# Fitting a minibinder to a DUF3841 surface

A site that mixes aromatic and aliphatic side chains with charged ones poses an awkward problem: a binder has to cover the greasy parts without stranding a charge away from water. Here the site belongs to a DUF3841 domain-containing protein from Clostridiaceae, and the binder is a helical miniprotein of 66 residues.

Target sequence: MENTTLFTRQHENALIILEKEGVFRIKPEWIYRKYDDVSTHFIKKYDWLSYQSHKRVPRPSGVTYPIWCSVDEGYMLREIPGEVVIKLSIPTDQIIYFDSAKWDLILNHMYVPKNQEDEKAFYAELKARGIQNPFTLLDDSESRFHPDLVQRIRNSWERVFEIDEWTMFRVQANIWEFSLNQVLDVSK

Starting binder: EELDFRNVTMPVIIKQMKKNGISEKDAFKFLSYFLRNHGGSFKELIRNEEDFQKFLEEAREYIKKQ

In silico complex, binder last:
Amino acid sequence: MENTTLFTRQHENALIILEKEGVFRIKPEWIYRKYDDVSTHFIKKYDWLSYQSHKRVPRPSGVTYPIWCSVDEGYMLREIPGEVVIKLSIPTDQIIYFDSAKWDLILNHMYVPKNQEDEKAFYAELKARGIQNPFTLLDDSESRFHPDLVQRIRNSWERVFEIDEWTMFRVQANIWEFSLNQVLDVSK
Amino acid sequence: EELDFRNVTMPVIIKQMKKNGISEKDAFKFLSYFLRNHGGSFKELIRNEEDFQKFLEEAREYIKKQ
Repeated sequence: MENTTLFTRQHENALIILEKEGVFRIKPEWIYRKYDDVSTHFIKKYDWLSYQSHKRVPRPSGVTYPIWCSVDEGYMLREIPGEVVIKLSIPTDQIIYFDSAKWDLILNHMYVPKNQEDEKAFYAELKARGIQNPFTLLDDSESRFHPDLVQRIRNSWERVFEIDEWTMFRVQANIWEFSLNQVLDVSK
Repeated sequence: EELDFRNVTMPVIIKQMKKNGISEKDAFKFLSYFLRNHGGSFKELIRNEEDFQKFLEEAREYIKKQ
């Protein structure tokens, strides 16, 4: 069994949970609170990601959302009051990797192109239909007239799991949970 | 209202744009343009306060032209 070192920044109360319960998992209300003052459609995207991630690494019973980790310690150098950085040793087959830039596109309800040629073709089709901004396809009033584009966009999102560049800025590593015995170090 | 440049995600960016007087609708419209034309993740594109101020300036110019 191969293990991979990951880093996650969490509120220091995560240590209390870990000590008390032996395992750390994201509580759904933390995700809901994060998006309450931004946009409700983001929750749908997180639900989609969780569903797709489950197909790749089975989600434990009672877990809704994954823990977001970094593959590189360099992301964790700045101290943030009230937070800790947890260094983890995680079995490699428990890690869900995806591309952060593609995830940013999905959160904005955008097409995730295969390559540059595919991107040009998609936006030429939008232009031919008089669609200047793909955000209008999120709105029911416009999406009803372009069901094929809506489906094409949604189908493209699975490409998020195909990472274009393996750098700490592109690679997102997510896990469903970690246990106290997987913690290598805790720092501020 | 300090932006944590090591944790720049789409929800964080939208929240910051709204704090800077850009409507949610305008933010999503601009982001469709921005993400397509600059490539890469927010973590790559907005690394410090100077990058963020340039980002806001570009957003305001884009919105003004609409």

Every structure and binding verdict here comes from computation, not experiment. Each variant is built on the running best and compared with it, and residues belong to the binder unless assigned to the target.

## The second helix and the loops

The first variant combines E24I and S32E on helix 2. E24 hydrogen-bonds to target S39, while S32 only grazes target N108, M110, N133 and P134. Predicted affinity increases, and this becomes the running best. I24 has no steady partner, but E32 rests against target M110, N133 and P134. Its longer reach may explain the gain, though the two mutations are not separated.

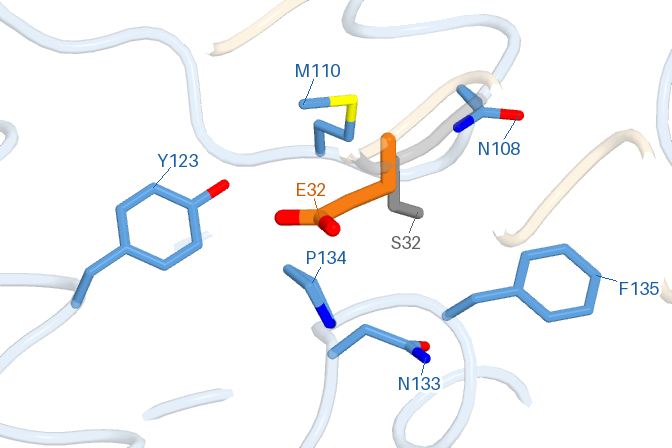
S32E, with the old side chain gray, the new one orange, and target residues including M110, N133 and P134 blue. Throughout, dashed lines are the polar contacts of just the one model drawn; the text counts only contacts that most of the models share.

Next come two loop mutations, R6F and E44D. R6 lies against the like-charged target R78 and makes a backbone hydrogen bond to target Y75; E44 touches target F169. Predicted binding is weaker. F6 contacts both of the arginine's partners but lacks the hydrogen bond, D44 still meets target F169, and D4 now sits near target E83. The missing bond and the paired acids may outweigh any relief of repulsion.

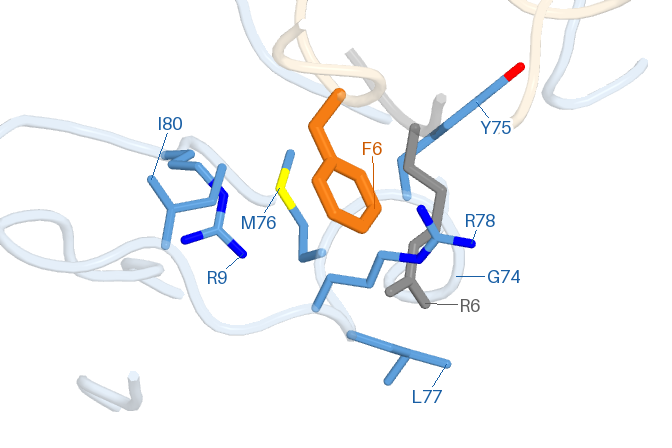
R6F beside target Y75, M76 and R78.

L3I and F42D alter a leucine with no steady contact and a phenylalanine that leans on target D104 and hydrogen-bonds to it through the backbone. Computed binding goes down sharply. D42 keeps that bond but sets one carboxylate beside another, a likely source of repulsion. Hydrogen bonds from F28 to target N108 and from K43 to target Q172 also disappear.

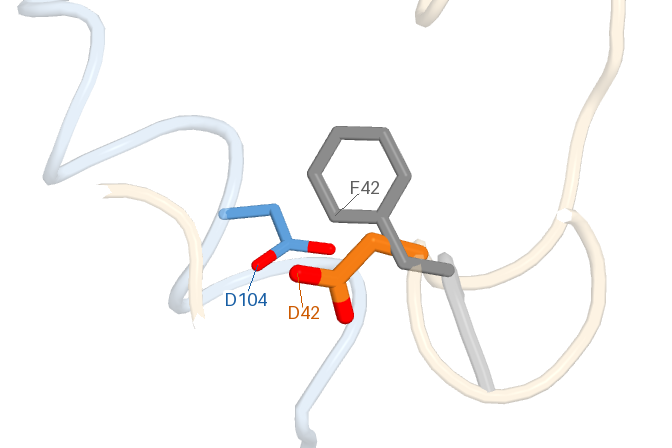
Binder mutation F42D next to target D104.

Back on helix 2, K29R is paired with R36N. K29 only brushes target N133, whereas R36 lies across target M110 and Y123. The result is a much poorer predicted binder. R29 remains marginal, and N36 scarcely reaches target M110, E119 or Y123, which suggests that asparagine is too short for this patch.

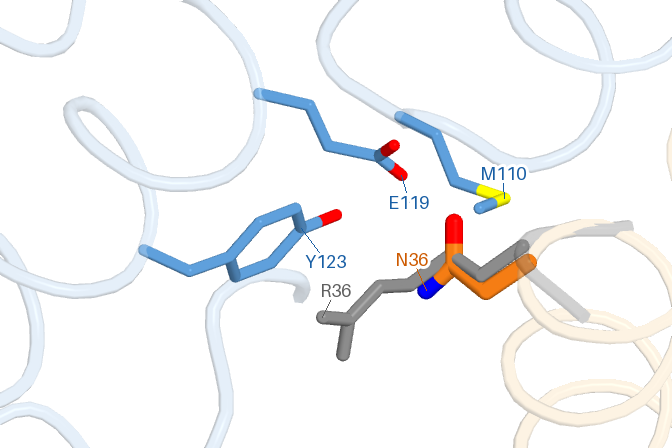
R36N with target M110, E119 and Y123.

K43A trims a loop lysine that touches target Y75 and hydrogen-bonds to target Q172. Predicted affinity decreases. Alanine keeps the tyrosine contact but loses the bond, so the lysine's length or polar tip probably contributes.

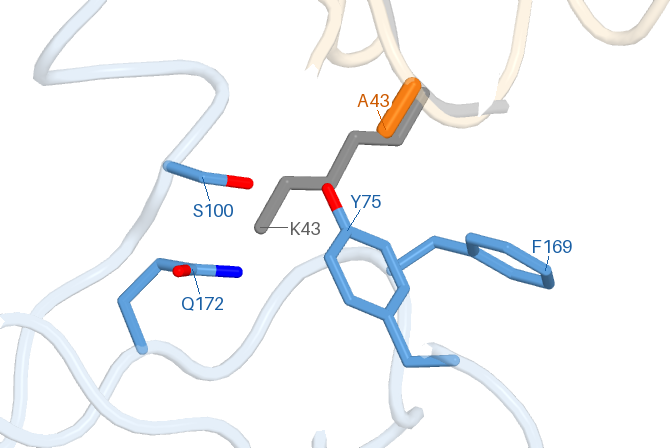
K43A among target Y75, S100, F169 and Q172.

L3H and R36M revisit the unengaged L3 and the arginine covering target M110 and Y123. Together they are predicted to diminish binding greatly. H3 just skims target R78, and M36 retains only target Y123. Reduced coverage of target M110 is a plausible cause, although this pair cannot establish it.

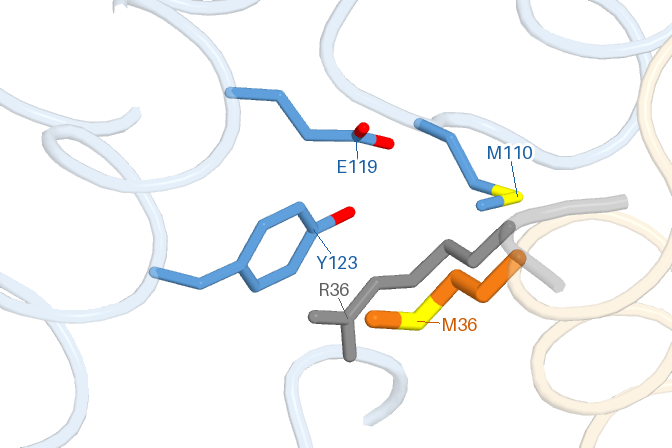
R36M facing target M110, E119 and Y123.

## The first helix and the central patch

K18N replaces a helix 1 lysine in only glancing contact with target D37. Predicted binding is far weaker. N18 has no steady partner, and E32 slips off target N133. Such small contact changes hardly explain the drop; a lost longer-range attraction to target D37 is one possibility.

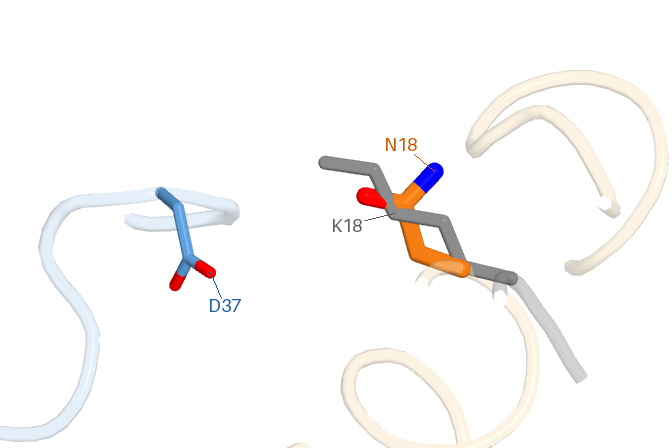
K18N near target D37.

M10A and F42L shrink two hydrophobic side chains. M10 touches target F42, L107 and N108, while the binder's own F42 sits against target D104. Computed binding goes up, and both mutations join E24I and S32E in the running best. A10 keeps only target L107, and L42 preserves both the packing and the backbone bond to target D104. Elsewhere P11, I24 and F28 gain contacts with target L107, H41 and N108, respectively, although K43 loses its bond to target Q172. Less bulk may let the helices settle more snugly.

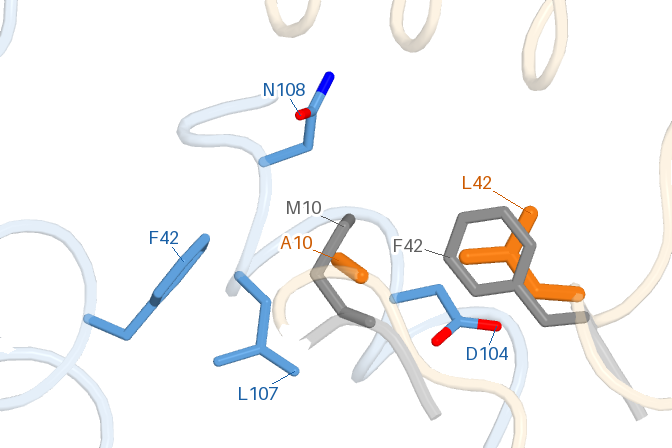
Binder mutations M10A and F42L with target F42, D104, L107 and N108.

F28I and L31I change the middle of helix 2. F28 nestles among target H41, F42, N108, H109 and F135, with a backbone hydrogen bond to that asparagine, which L31 also touches. Predicted affinity decreases steeply. I31 keeps its contact, but I28 holds only target F135. A short, branched side chain probably cannot fill this largely aromatic pocket as a ring does.

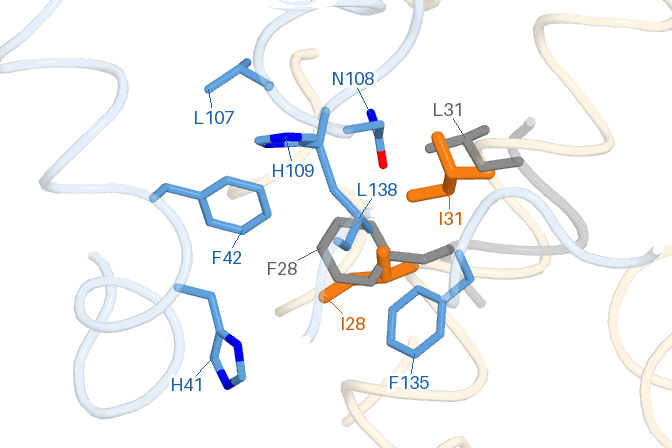
F28I and L31I amid target H41, F42, N108, H109 and F135.

## The second helix and the loop that follows

R36M now appears alone. In this running best, R36 covers target M110 and Y123 and forms a salt bridge with target E119. The variant is a far poorer predicted binder. Methionine keeps only target Y123, and E32 loses its hydrogen bond to that tyrosine. This time the loss belongs to position 36, where arginine seems to supply both reach and a complementary charge.

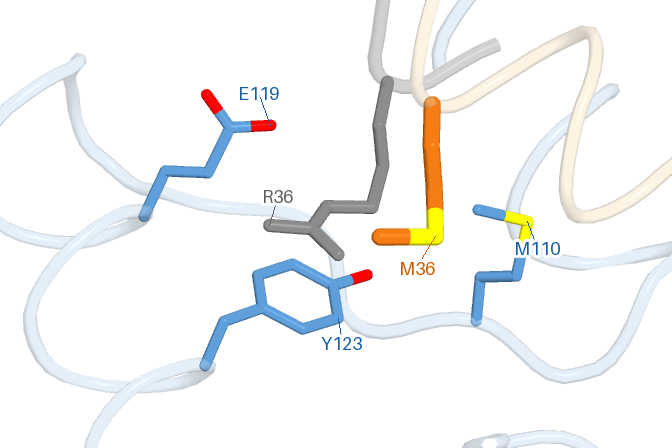
R36M alongside target M110, E119 and Y123.

I24H comes with the reversion L42F. I24 currently touches target H41, and L42 lies on target D104. Computed binding goes down. H24 merely grazes target V38 and S39, the restored phenylalanine makes the same contacts as leucine, and K18 loses a salt bridge to target D37. Looser packing at 24 or extra bulk at 42 could be responsible.

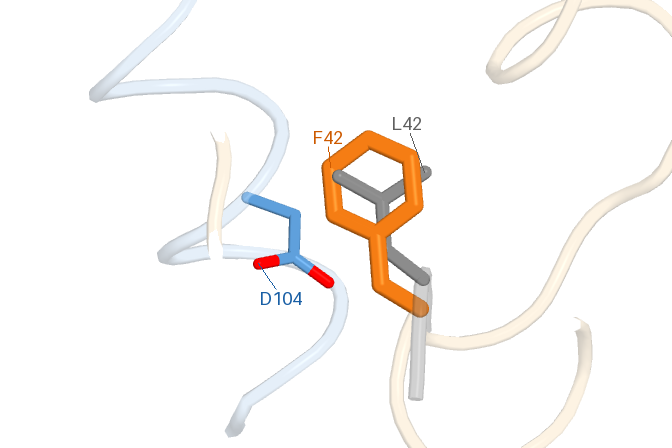
Binder mutation L42F beside target D104.

S41H and K43M flank that leucine. S41 sits against target S100 and A101 and hydrogen-bonds to the backbone of target F169; K43 now touches target Y75 and F169 and bonds to target S100. Predicted binding is much weaker. The new histidine bonds to target S100 in place of the backbone, and M43 keeps only target Y75. The loop's original polar contacts seem hard to replace, though either mutation could dominate.

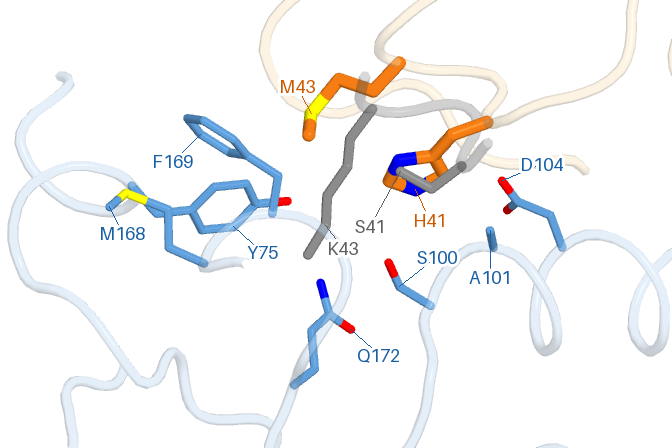
S41H and K43M with target Y75, S100, A101 and F169.

L35Y is then combined with R36M. L35 contacts target D104, L105 and M110, next to R36 on target M110, E119 and Y123. Predicted affinity is essentially unchanged, and the running best stands. M36 again holds only target Y123, but Y35 adds target N108 to the leucine's contacts. Since R36M alone is so costly on the same background, L35Y appears to compensate, perhaps through its broader ring. Its effect alongside R36 is untested.

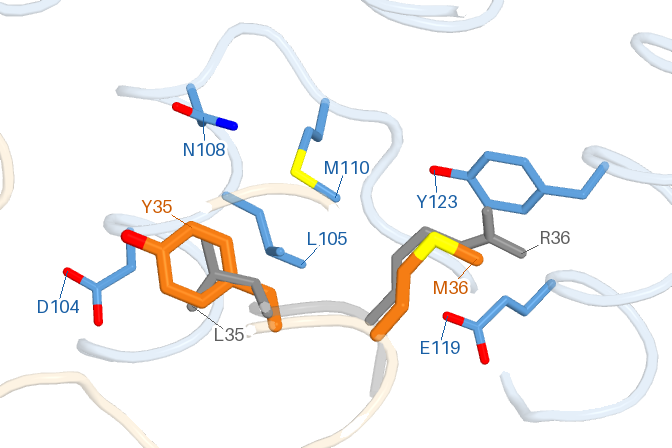
L35Y and R36M against target D104, L105, N108, M110 and Y123.

## The central patch and the periphery

P11A changes a helix 1 proline that contacts target Y35, F42 and L107. The mutation is predicted to boost binding and is carried forward. A11 keeps the same partners, while its neighbor A10 gains packing and a backbone hydrogen bond to target D104. Removing proline's ring restores an amide hydrogen and may let this part of the helix adjust toward the aspartate.

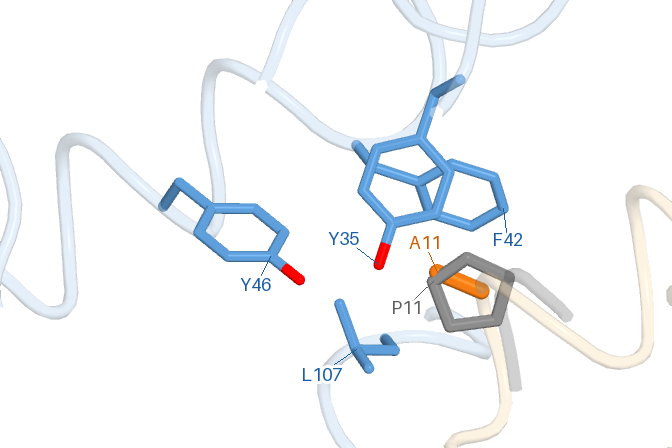
P11A among target Y35, F42, Y46 and L107.

L42K puts a lysine where leucine lies against target D104 and bonds to it through the backbone. Computed binding goes down a long way. The binder can no longer be placed reliably, so there are no contacts to interpret. With both aspartate and lysine faring badly in their variants, position 42 seems to need a hydrophobic side chain despite the nearby acid.

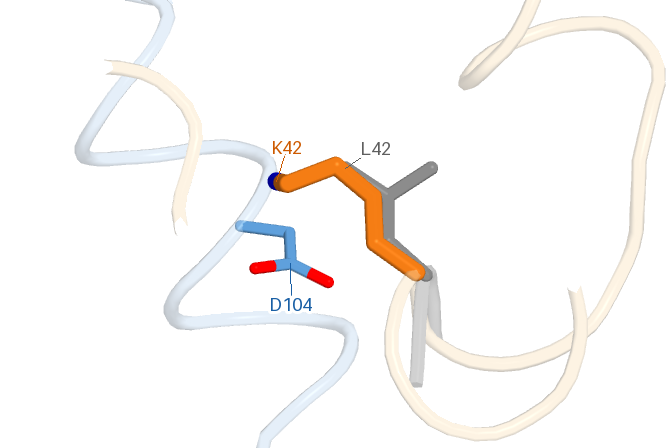
Binder mutation L42K near target D104.

N48T alters a loop residue with no lasting target contact. Predicted binding holds level, and the mutation is not kept. Threonine finds no partner either, as expected for a position outside the interface.

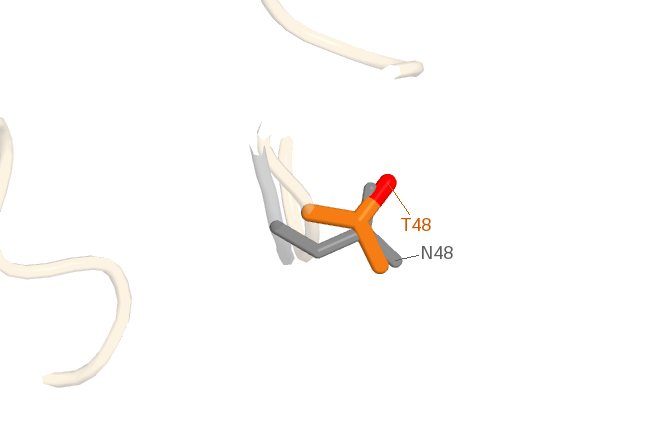
N48T, with no target residue close enough to draw.

N48T returns with K64A on helix 3; neither original residue steadily engages the target. Predicted affinity stays about the same, leaving the running best in place. Both replacements also lack steady contacts, and a new one between R6 and target R9 brings no evident benefit.

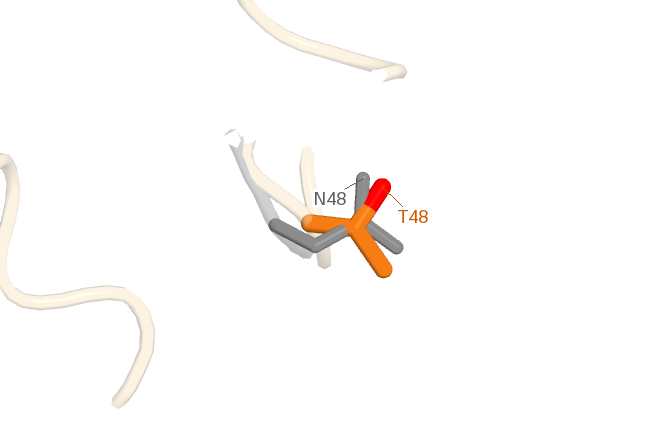
N48T in the paired variant, with no target residue within drawing range.

A11M and K43W enlarge the alanine on target Y35, F42 and L107 and the lysine on target Y75 and F169. This is a poorer predicted binder. M11 keeps target F42 but trades the others for target Y46, while W43 adds target M168 and a hydrogen bond to the backbone of target F169. Meanwhile K15 leaves target Y35 and I24 leaves target H41, suggesting that the added bulk disturbs the fit elsewhere.

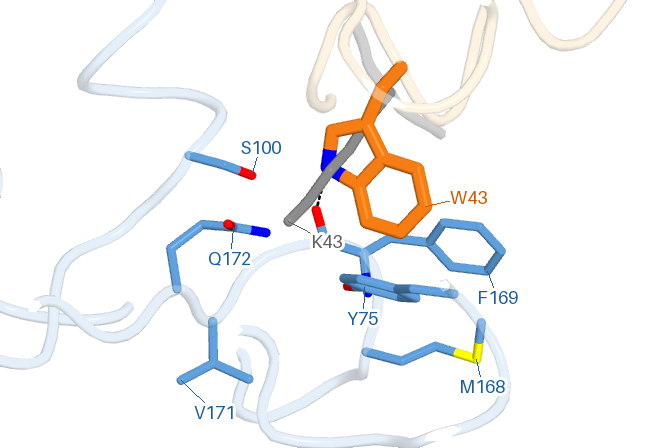
K43W with target Y75, M168, F169 and Q172.

## The whole interface

The overall best carries M10A, P11A, E24I, S32E and F42L. Its predicted binding is far stronger than that of the starting design, and its interface is modelled with confidence.

Final binder: EELDFRNVTAAVIIKQMKKNGISIKDAFKFLEYFLRNHGGSLKELIRNEEDFQKFLEEAREYIKKQ

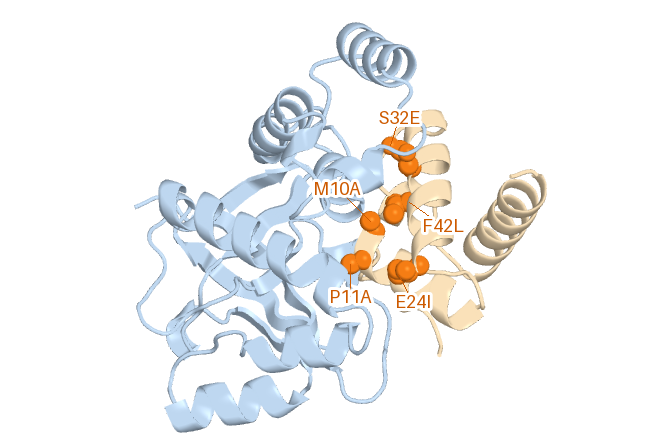
The final complex, with the target pale blue, the binder pale orange and side chains that differ from the start as orange spheres.

The predictions favor small residues at positions 10 and 11, where helix 1 meets target Y35, F42 and L107 and offers its backbone to target D104. Of the retained mutations, only P11A is tested alone. Farther along, lysine is preferred to asparagine at 18, opposite target D37.

On helix 2, they favor an aromatic F28 among target H41, F42, H109 and F135, with I24 beside it, and E32, L35 and R36 around target M110 and Y123. In the following loop, the preferred pattern is a small hydrogen-bonding S41, a hydrophobic residue at 42 over target D104, and K43 along target Y75 and F169. Several of these preferences rest on paired mutations.

The predictions argue against either charge at 42, proline at 11, losing the ring at 28, and giving up R36 without compensation. Added bulk at 11, 41 and 43 also deserves caution, since new local contacts can come with losses across the rest of the interface.